# Fitting an antibody to a bacterial protein-tyrosine-phosphatase

How does an antibody grip a surface on which greasy side chains, charges and exposed backbone lie side by side? Covering the grease pays, but every polar group buried with it loses its water and needs a new partner. That was the problem posed by the site around the N-terminus of a bacterial protein-tyrosine-phosphatase, and the binder was an antibody Fv.

The target sequence: MIQVLFVCLGNICRSPMAEGIFQALLQAQKLHTVMSCDSAGTANYHPGMAPDHRTLKVLKSRGIHTAHRARQVLHSDFQTFDFMVAMDDSNHQHLQRMFQSANNPLSQIVRMIDFISPADNPQAHREIPDPYYGDLNDFEEVFALLSPGCQALLTHIQNPR

The starting Fv: VH: EVQLQQSGAEIVRSGASVKLSCAASGFTITDYFMHWVKQRPEQGLEWIGWIEPATGDTAYAPKFQGKATMTADTSSNTAYLQLSRLTSEDTAVYFCNGQSPRPRPELIRYWGQGTTLTVSS VL: DVLMTQTPLSLPVSLGDQASISCRSSQSLNNLILKKNLEWYLQKPGQSPKLLIYKVSIRASGVPDRFSGSGSGTDFTLKISRVEAEDLGVYYCFQLGPLSFTFGGGTKLEIK

The predicted pose of the binder on its target:
Amino acid sequence: MIQVLFVCLGNICRSPMAEGIFQALLQAQKLHTVMSCDSAGTANYHPGMAPDHRTLKVLKSRGIHTAHRARQVLHSDFQTFDFMVAMDDSNHQHLQRMFQSANNPLSQIVRMIDFISPADNPQAHREIPDPYYGDLNDFEEVFALLSPGCQALLTHIQNPR
Amino acid sequence: EVQLQQSGAEIVRSGASVKLSCAASGFTITDYFMHWVKQRPEQGLEWIGWIEPATGDTAYAPKFQGKATMTADTSSNTAYLQLSRLTSEDTAVYFCNGQSPRPRPELIRYWGQGTTLTVSS
Amino acid sequence: DVLMTQTPLSLPVSLGDQASISCRSSQSLNNLILKKNLEWYLQKPGQSPKLLIYKVSIRASGVPDRFSGSGSGTDFTLKISRVEAEDLGVYYCFQLGPLSFTFGGGTKLEIK
């Protein structure tokens, strides 16, 4: 089974949204028996909490439901997950530092933004923006980036370059 | 303690149907994929299909479409395999196994002990 | 459908020998899902299959390090560096596809 971890700061906004989108894509394509995903945070701000209610609202409006509970990235995750997908540059740098101290790591660390074409990123975002201090429209904008990003990531995993 | 307890050996007449059971303890089948595997004497292992008890979704190997029907009863925590229009070719041991859908450090697969089915003429 | 062909069908060995079992797919497994979803099992008489290797090369918990898996594309190999009596039985490769799962035909590891 190919295992994918989506990573943001607090694991309540961006990474649970990406997890929900990716899981829905897996189920729609009958790939959920050979792939799985989870999400985690670089910080331990919200352990055991459900995703932000605005993340849940955006997902629910597309028929996506999640039982995810927030957690921090562990060093053992680098032996579990084939891909670790950073939402922003800070997440990416944190994962790279953990990778260097992990025991026999197998994970590929990638950035979500690198899977989003210019056509799907008309504002030219360099990373997935953190919507935490914004409103529902900021969460909708994050969804609009993550949806094509998750599809392109899934295509990449199936046909690596 | 995790266990998959399969139903006892069956002797069934050609042309009839049979329903084999796989009862889980120590885990909840709605959190897993449940697979069925056939093993004829001298023929090796054949994958029949999987069921996702949480959704009722299934997939079957082409050879078993129309032959096998997988169901699950979440209240009894039990998966079922029904085989129809039995022939001597259906004489085999049938295994169930549970596959975790969640990311884990190690691959988790629980195997039942197998059920011997004998189809008599 | 992906067909998995195992060779040899029977592998007679002496205890302490190195053993090598081959599994070949009918289609290239260059897709990462297909490439990473290959497993090896050992089945002893009257028992359920026991997982040895998953993701081509990762040993399952409790499996001795004398077992190793490798391969890519169409060709996959299970090696036993020094065969012990408990290693005797039938070995199967297993490909996990999105809608279809396929066992190899099996290889019987037995004493000369």

No experiment stands behind these structures or outcomes; all are computed predictions. Numbering runs sequentially along each chain, and binder residues are marked heavy or light.

At the start, the heavy chain covered target His32 and Thr33 and reached the strand bearing Ser36 and Cys37. The light chain met the target's N-terminus, Val34, Met35 and Asp82. Each trial was built on the best design so far, the baseline, and compared with it.

## 1. Light CDR1

Light Ile33Val ranked about level with the baseline. Valine, a carbon shorter but still branched and nonpolar, lay against target Val34 and Met35 just as isoleucine had. The extra carbon apparently mattered little, and the baseline stayed as it was.

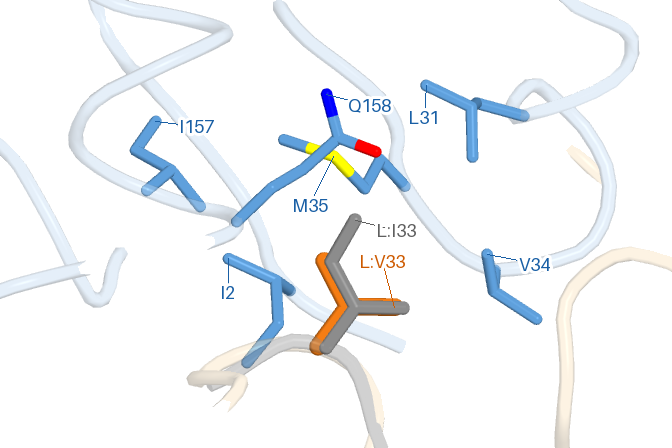
Light Ile33Val beside target Val34 and Met35, with the old side chain gray, the new one orange and target residues blue. Here and below, any dashes link polar atoms that lie close in one sampled model; a bond that most other predictions lack is treated as absent in the text.

## 2. Light CDR1 and CDR3

Light Asn37Tyr/Leu96Ile gave a large predicted loss and was dropped. Light Asn37 had hydrogen-bonded to the backbone of target Met1 and Val34, while light Leu96 only grazed Val34. A bulky ring would struggle to copy that small amide's geometry, but the variant could not be placed reliably, so this remained an inference.

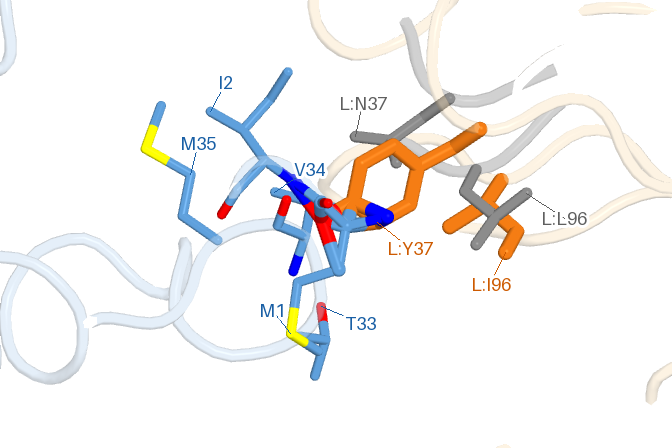
Light Asn37Tyr/Leu96Ile near target Met1, Ile2 and Val34.

## 3. Both CDR3 loops

Heavy Pro103Leu with light Gly97Lys ranked worse. The proline had rested on target Ser36, Cys37 and Phe81, and the glycine had brushed Thr33 and Val34. Both residues have unusual backbone preferences, so replacing either might have reshaped a loop. No dependable pose emerged to check that, and neither substitution was kept.

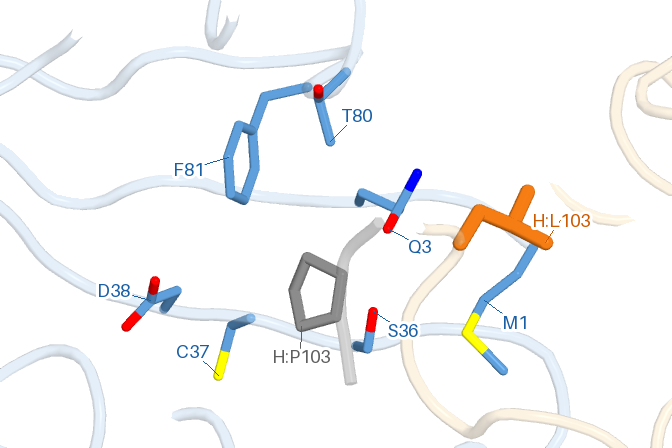
Heavy Pro103Leu, laid onto the earlier design's pose, near target Ser36, Cys37 and Phe81.

## 4. Heavy CDR2 and CDR3, light CDR1

The calculation disfavored heavy Asp57Leu/Arg104Met with light Asn37Val, and the baseline stood. Heavy Asp57 had formed a salt bridge with target Lys30, heavy Arg104 had used its backbone to bond to Gln3, and light Asn37 had engaged the target's main chain. Leucine and valine cannot make such side-chain bonds, which may have been the cost, although the new pose was uncertain.

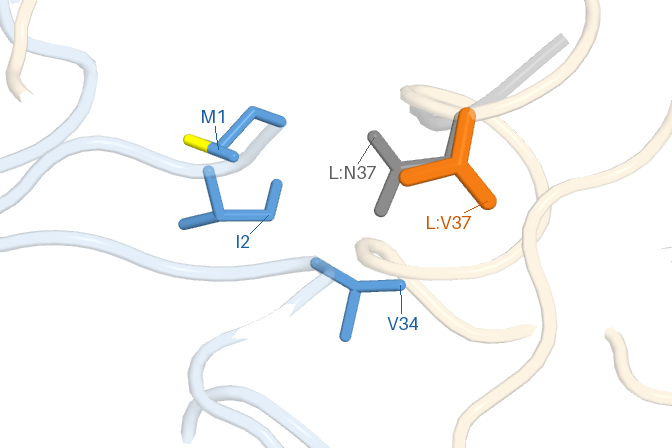
Light Asn37Val near target Met1, Ile2 and Val34.

## 5. Heavy CDR2 and light CDR1

Heavy Trp50Met with light Asn31Gln/Ile33Asn ranked far lower and was set aside. The tryptophan had covered target Thr33, light Asn31 had skimmed Gln158, and light Ile33 had sat on Val34 and Met35. Giving up a broad ring and putting an amide on a greasy patch were both plausible liabilities. Without a trustworthy pose, the explanation could go no further.

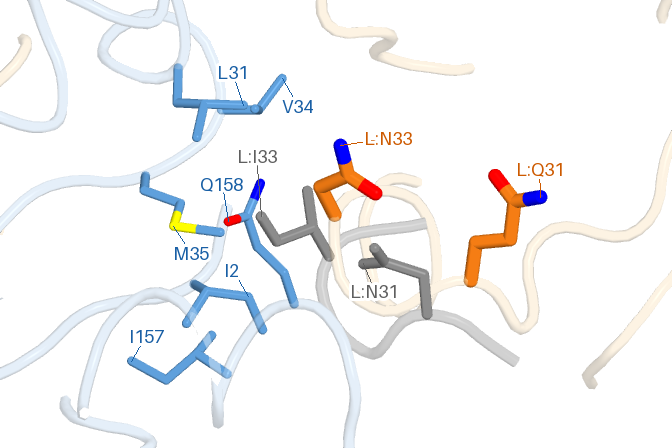
Light Asn31Gln/Ile33Asn near target Val34, Met35 and Gln158.

## 6. Light CDR3

Light Leu99Lys brought a large predicted gain and became the baseline. Leucine had leaned on target Lys30, whereas the new lysine held no lasting contact with the target. Elsewhere, heavy Arg102 gained a hydrogen bond to the backbone of target Cys37, and heavy Pro103 lost its packing. Lysine is more comfortable in water than leucine, but the contacts did not explain so large an effect.

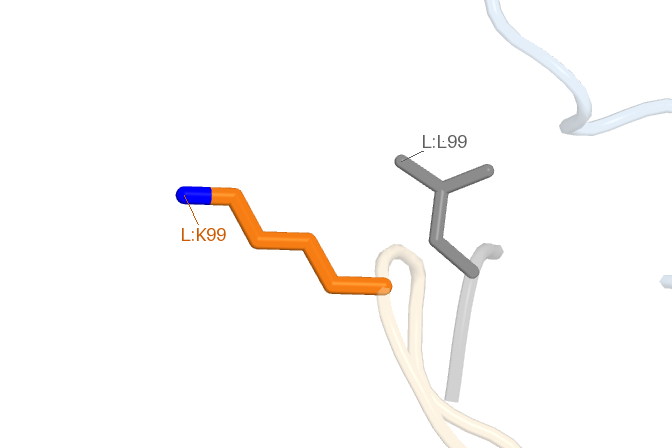
Light Leu99Lys, with the old binder laid onto the new pose and no target residue close enough to be drawn.

## 7. The heavy loops

Heavy Phe33Ile/Glu52Asp/Pro101Lys was superior by the score, and all three were carried forward. Isoleucine kept the phenylalanine's contact with target Thr33 but let go of His32. The shorter aspartate preserved the hydrogen bond to His32, and the lysine, like the proline before it, lay at the fringe of Met1 and Ser36.

Heavy Pro103 settled back onto the target and heavy Gln99 met target Met1, while heavy Arg102 lost its backbone bond. Smaller side chains may have allowed a closer fit, but no single substitution could be credited.

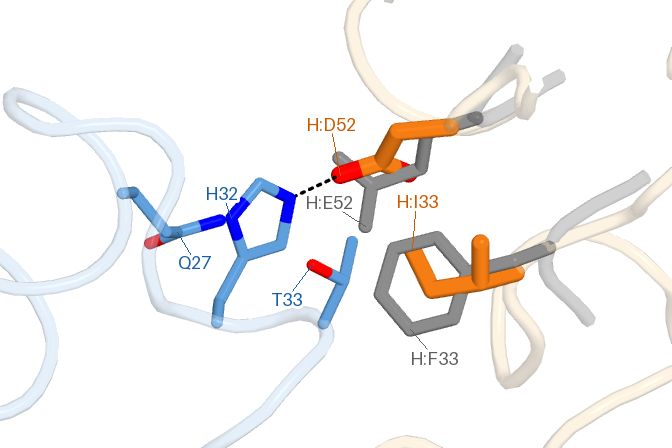
Heavy Phe33Ile/Glu52Asp near target His32 and Thr33.

## 8. Heavy CDR3

Heavy Gln99Leu/Lys101Tyr/Pro103Asn produced a predicted loss. Leucine still touched target Met1 but could not make the glutamine's hydrogen bond to the Thr33 backbone. Tyrosine spread over Met1, Gln27 and His32, while asparagine left the proline's seat and merely brushed Ala67. Heavy Thr58 and Arg104 also lost backbone bonds to the target. The added packing apparently failed to compensate, and the set was discarded.

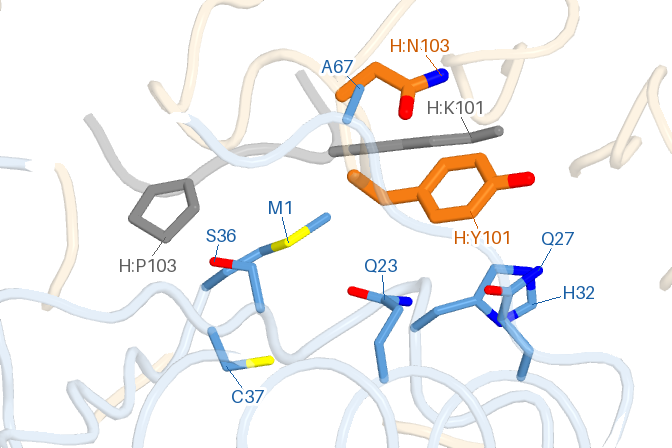
Heavy Lys101Tyr/Pro103Asn with target Met1, Gln27, His32, Ser36, Cys37 and Ala67.

## 9. Both CDR3 loops

Heavy Arg102Asn/Pro103Ile with light Phe101Tyr was inferior by the score, leaving the baseline unchanged. The arginine's faint contacts disappeared, and isoleucine lay on target Met1 and Gln3 instead of Ser36, Cys37 and Phe81. Tyrosine retained the packing on Val34 and hydrogen-bonded to Thr33, but heavy Arg104 lost its backbone bond to target Gln3. Again, removing the proline may have disturbed the loop's register.

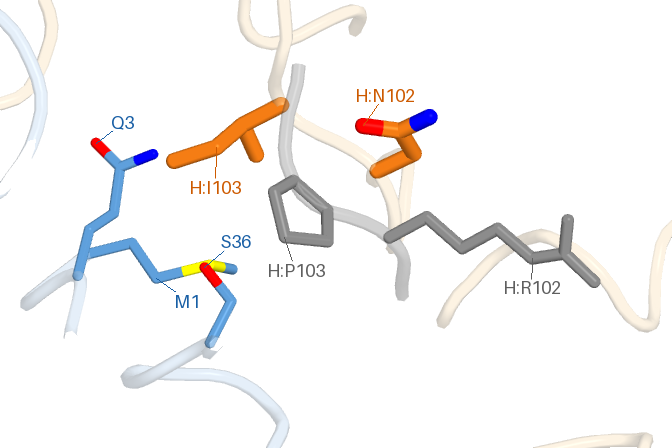
Heavy Arg102Asn/Pro103Ile near target Met1, Gln3 and Ser36, with the old binder laid onto the new pose.

## 10. Heavy CDR3 and light CDR2

Heavy Gln99Tyr/Arg104Gln with light Ile58Leu ranked higher and became the baseline. Tyrosine kept the contact with target Met1 and the bond to the Thr33 backbone, and added packing on Thr33. Heavy 104 still bonded to target Gln3 through its backbone, and light 58 remained clear of the target. A ring offering both surface and a hydroxyl was the likeliest contributor, though it was never tested alone.

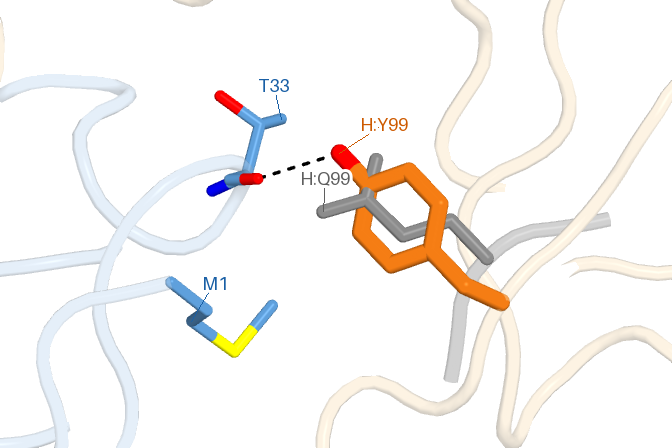
Heavy Gln99Tyr beside target Met1 and Thr33.

## 11. Heavy CDR1 and CDR2

Heavy Ile33Tyr/Thr58Ser was strongly disfavored by the calculation and was not adopted. Tyrosine reached beyond target Thr33 to Met1 and His32, even bonding to the His32 backbone. However, serine lost the threonine's backbone bond to target Lys30, and heavy Asp52 lost its bond to His32. The ring may have crowded its neighbors, or serine may have loosened the loop.

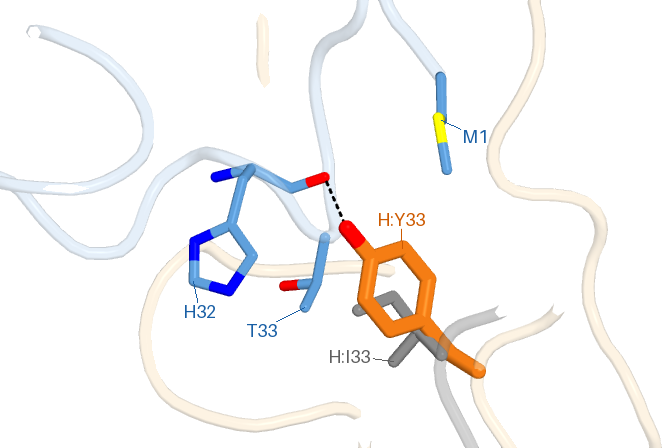
Heavy Ile33Tyr among target Met1, His32 and Thr33.

## 12. Heavy and light CDR2

Heavy Trp50Glu with light Leu58Tyr ranked far worse, so the baseline held. Tryptophan had by now spanned target Lys30, His32 and Thr33; glutamate contacted only Thr33, albeit with a hydrogen bond. The tyrosine newly touched target Leu106 and heavy Asp57 paired with target Lys30, but heavy Thr58 lost its backbone bond. As with methionine earlier, the missing indole surface was a likely cost.

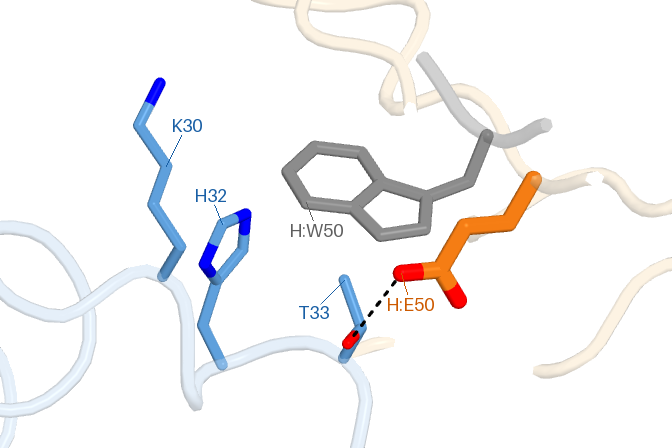
Heavy Trp50Glu near target Lys30, His32 and Thr33.

## 13. Both CDR3 loops

The calculation favored heavy Ser100Pro with light Leu96Met, and both were kept. Proline grazed target Met1, as serine had, and methionine added a faint contact with Met1 to the one with Val34. The larger changes lay nearby. Heavy Arg102 formed a salt bridge with target Glu19, heavy Leu107 met target Met1, and heavy Tyr99 moved its hydrogen bond from the target's Thr33 backbone to that of Met1. The proline may have stiffened the loop in a useful shape.

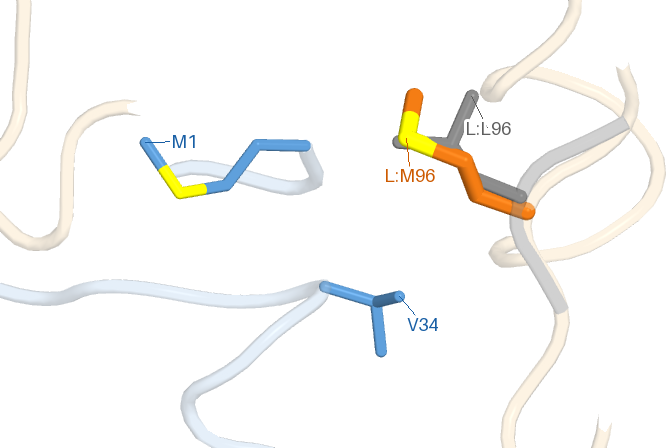
Light Leu96Met near target Met1 and Val34.

## 14. Heavy CDR1 and CDR2, light CDR1

A large predicted loss followed heavy Ile33Val/Asp52Ser with light Asn31Gln, and they were rejected. Valine still touched target Thr33, but serine failed to keep the aspartate's hydrogen bond to His32. Glutamine traded packing on target Gln158 for a bond to Asn159, while neighboring light Leu32 lost both its packing and its backbone bond with target Ile157. Weakening either anchor could have been responsible.

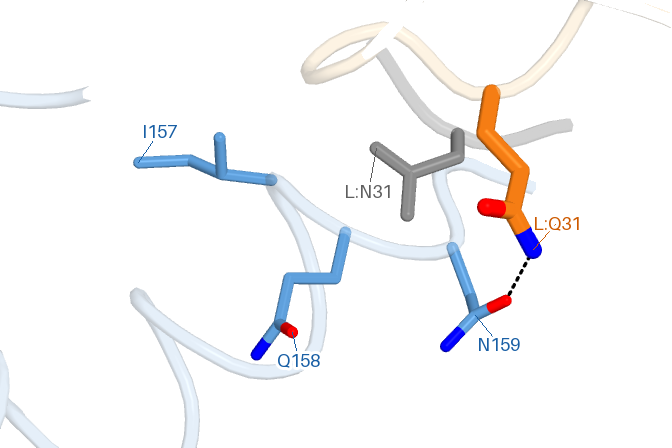
Light Asn31Gln near target Ile157, Gln158 and Asn159.

## What the target asked of a binder

The best design came from trial 13. It carried heavy Phe33Ile/Glu52Asp/Gln99Tyr/Ser100Pro/Pro101Lys/Arg104Gln and light Ile58Leu/Leu96Met/Leu99Lys, and it ranked far above the start, with a confidently predicted interface.

Its sequence: VH: EVQLQQSGAEIVRSGASVKLSCAASGFTITDYIMHWVKQRPEQGLEWIGWIDPATGDTAYAPKFQGKATMTADTSSNTAYLQLSRLTSEDTAVYFCNGYPKRPQPELIRYWGQGTTLTVSS VL: DVLMTQTPLSLPVSLGDQASISCRSSQSLNNLILKKNLEWYLQKPGQSPKLLIYKVSLRASGVPDRFSGSGSGTDFTLKISRVEAEDLGVYYCFQMGPKSFTFGGGTKLEIK

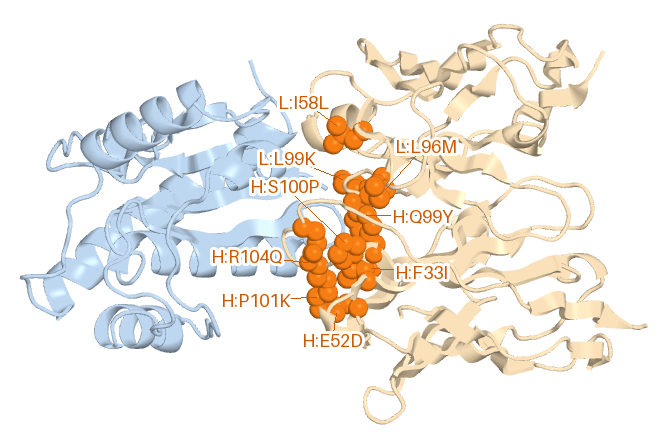
The final complex, with the target pale blue, the binder pale orange and the side chains that differ from the start as orange spheres.

Around target Lys30, His32 and Thr33, the predictions favored a broad ring at heavy 50, a compact isoleucine at heavy 33, an acid at heavy 52 and threonine at heavy 58. In heavy CDR3 they favored Tyr99 against target Met1, Pro100 beside it, Arg102 reaching target Glu19 and Asp38, and Pro103 on target Ser36, Cys37 and Phe81. Heavy 104 bonded through its backbone, with either arginine or glutamine.

On the light chain, the preferred design had nonpolar residues at 32 and 33 covering target Phe83, Ile157, Val34 and Met35. It also had the small amide of light Asn37 facing exposed backbone, and light Lys36 and Lys55 paired with target Asp82. Lysine at light 99, off the interface, was the only gain traced to a single substitution.

The predictions went against variants that replaced heavy Trp50, heavy Pro103 or light Asn37, and against those that broke the bond from heavy 52 to target His32, though these changes always came with others. Above all, they favored keeping established packing and hydrogen bonds over adding new contacts at their expense.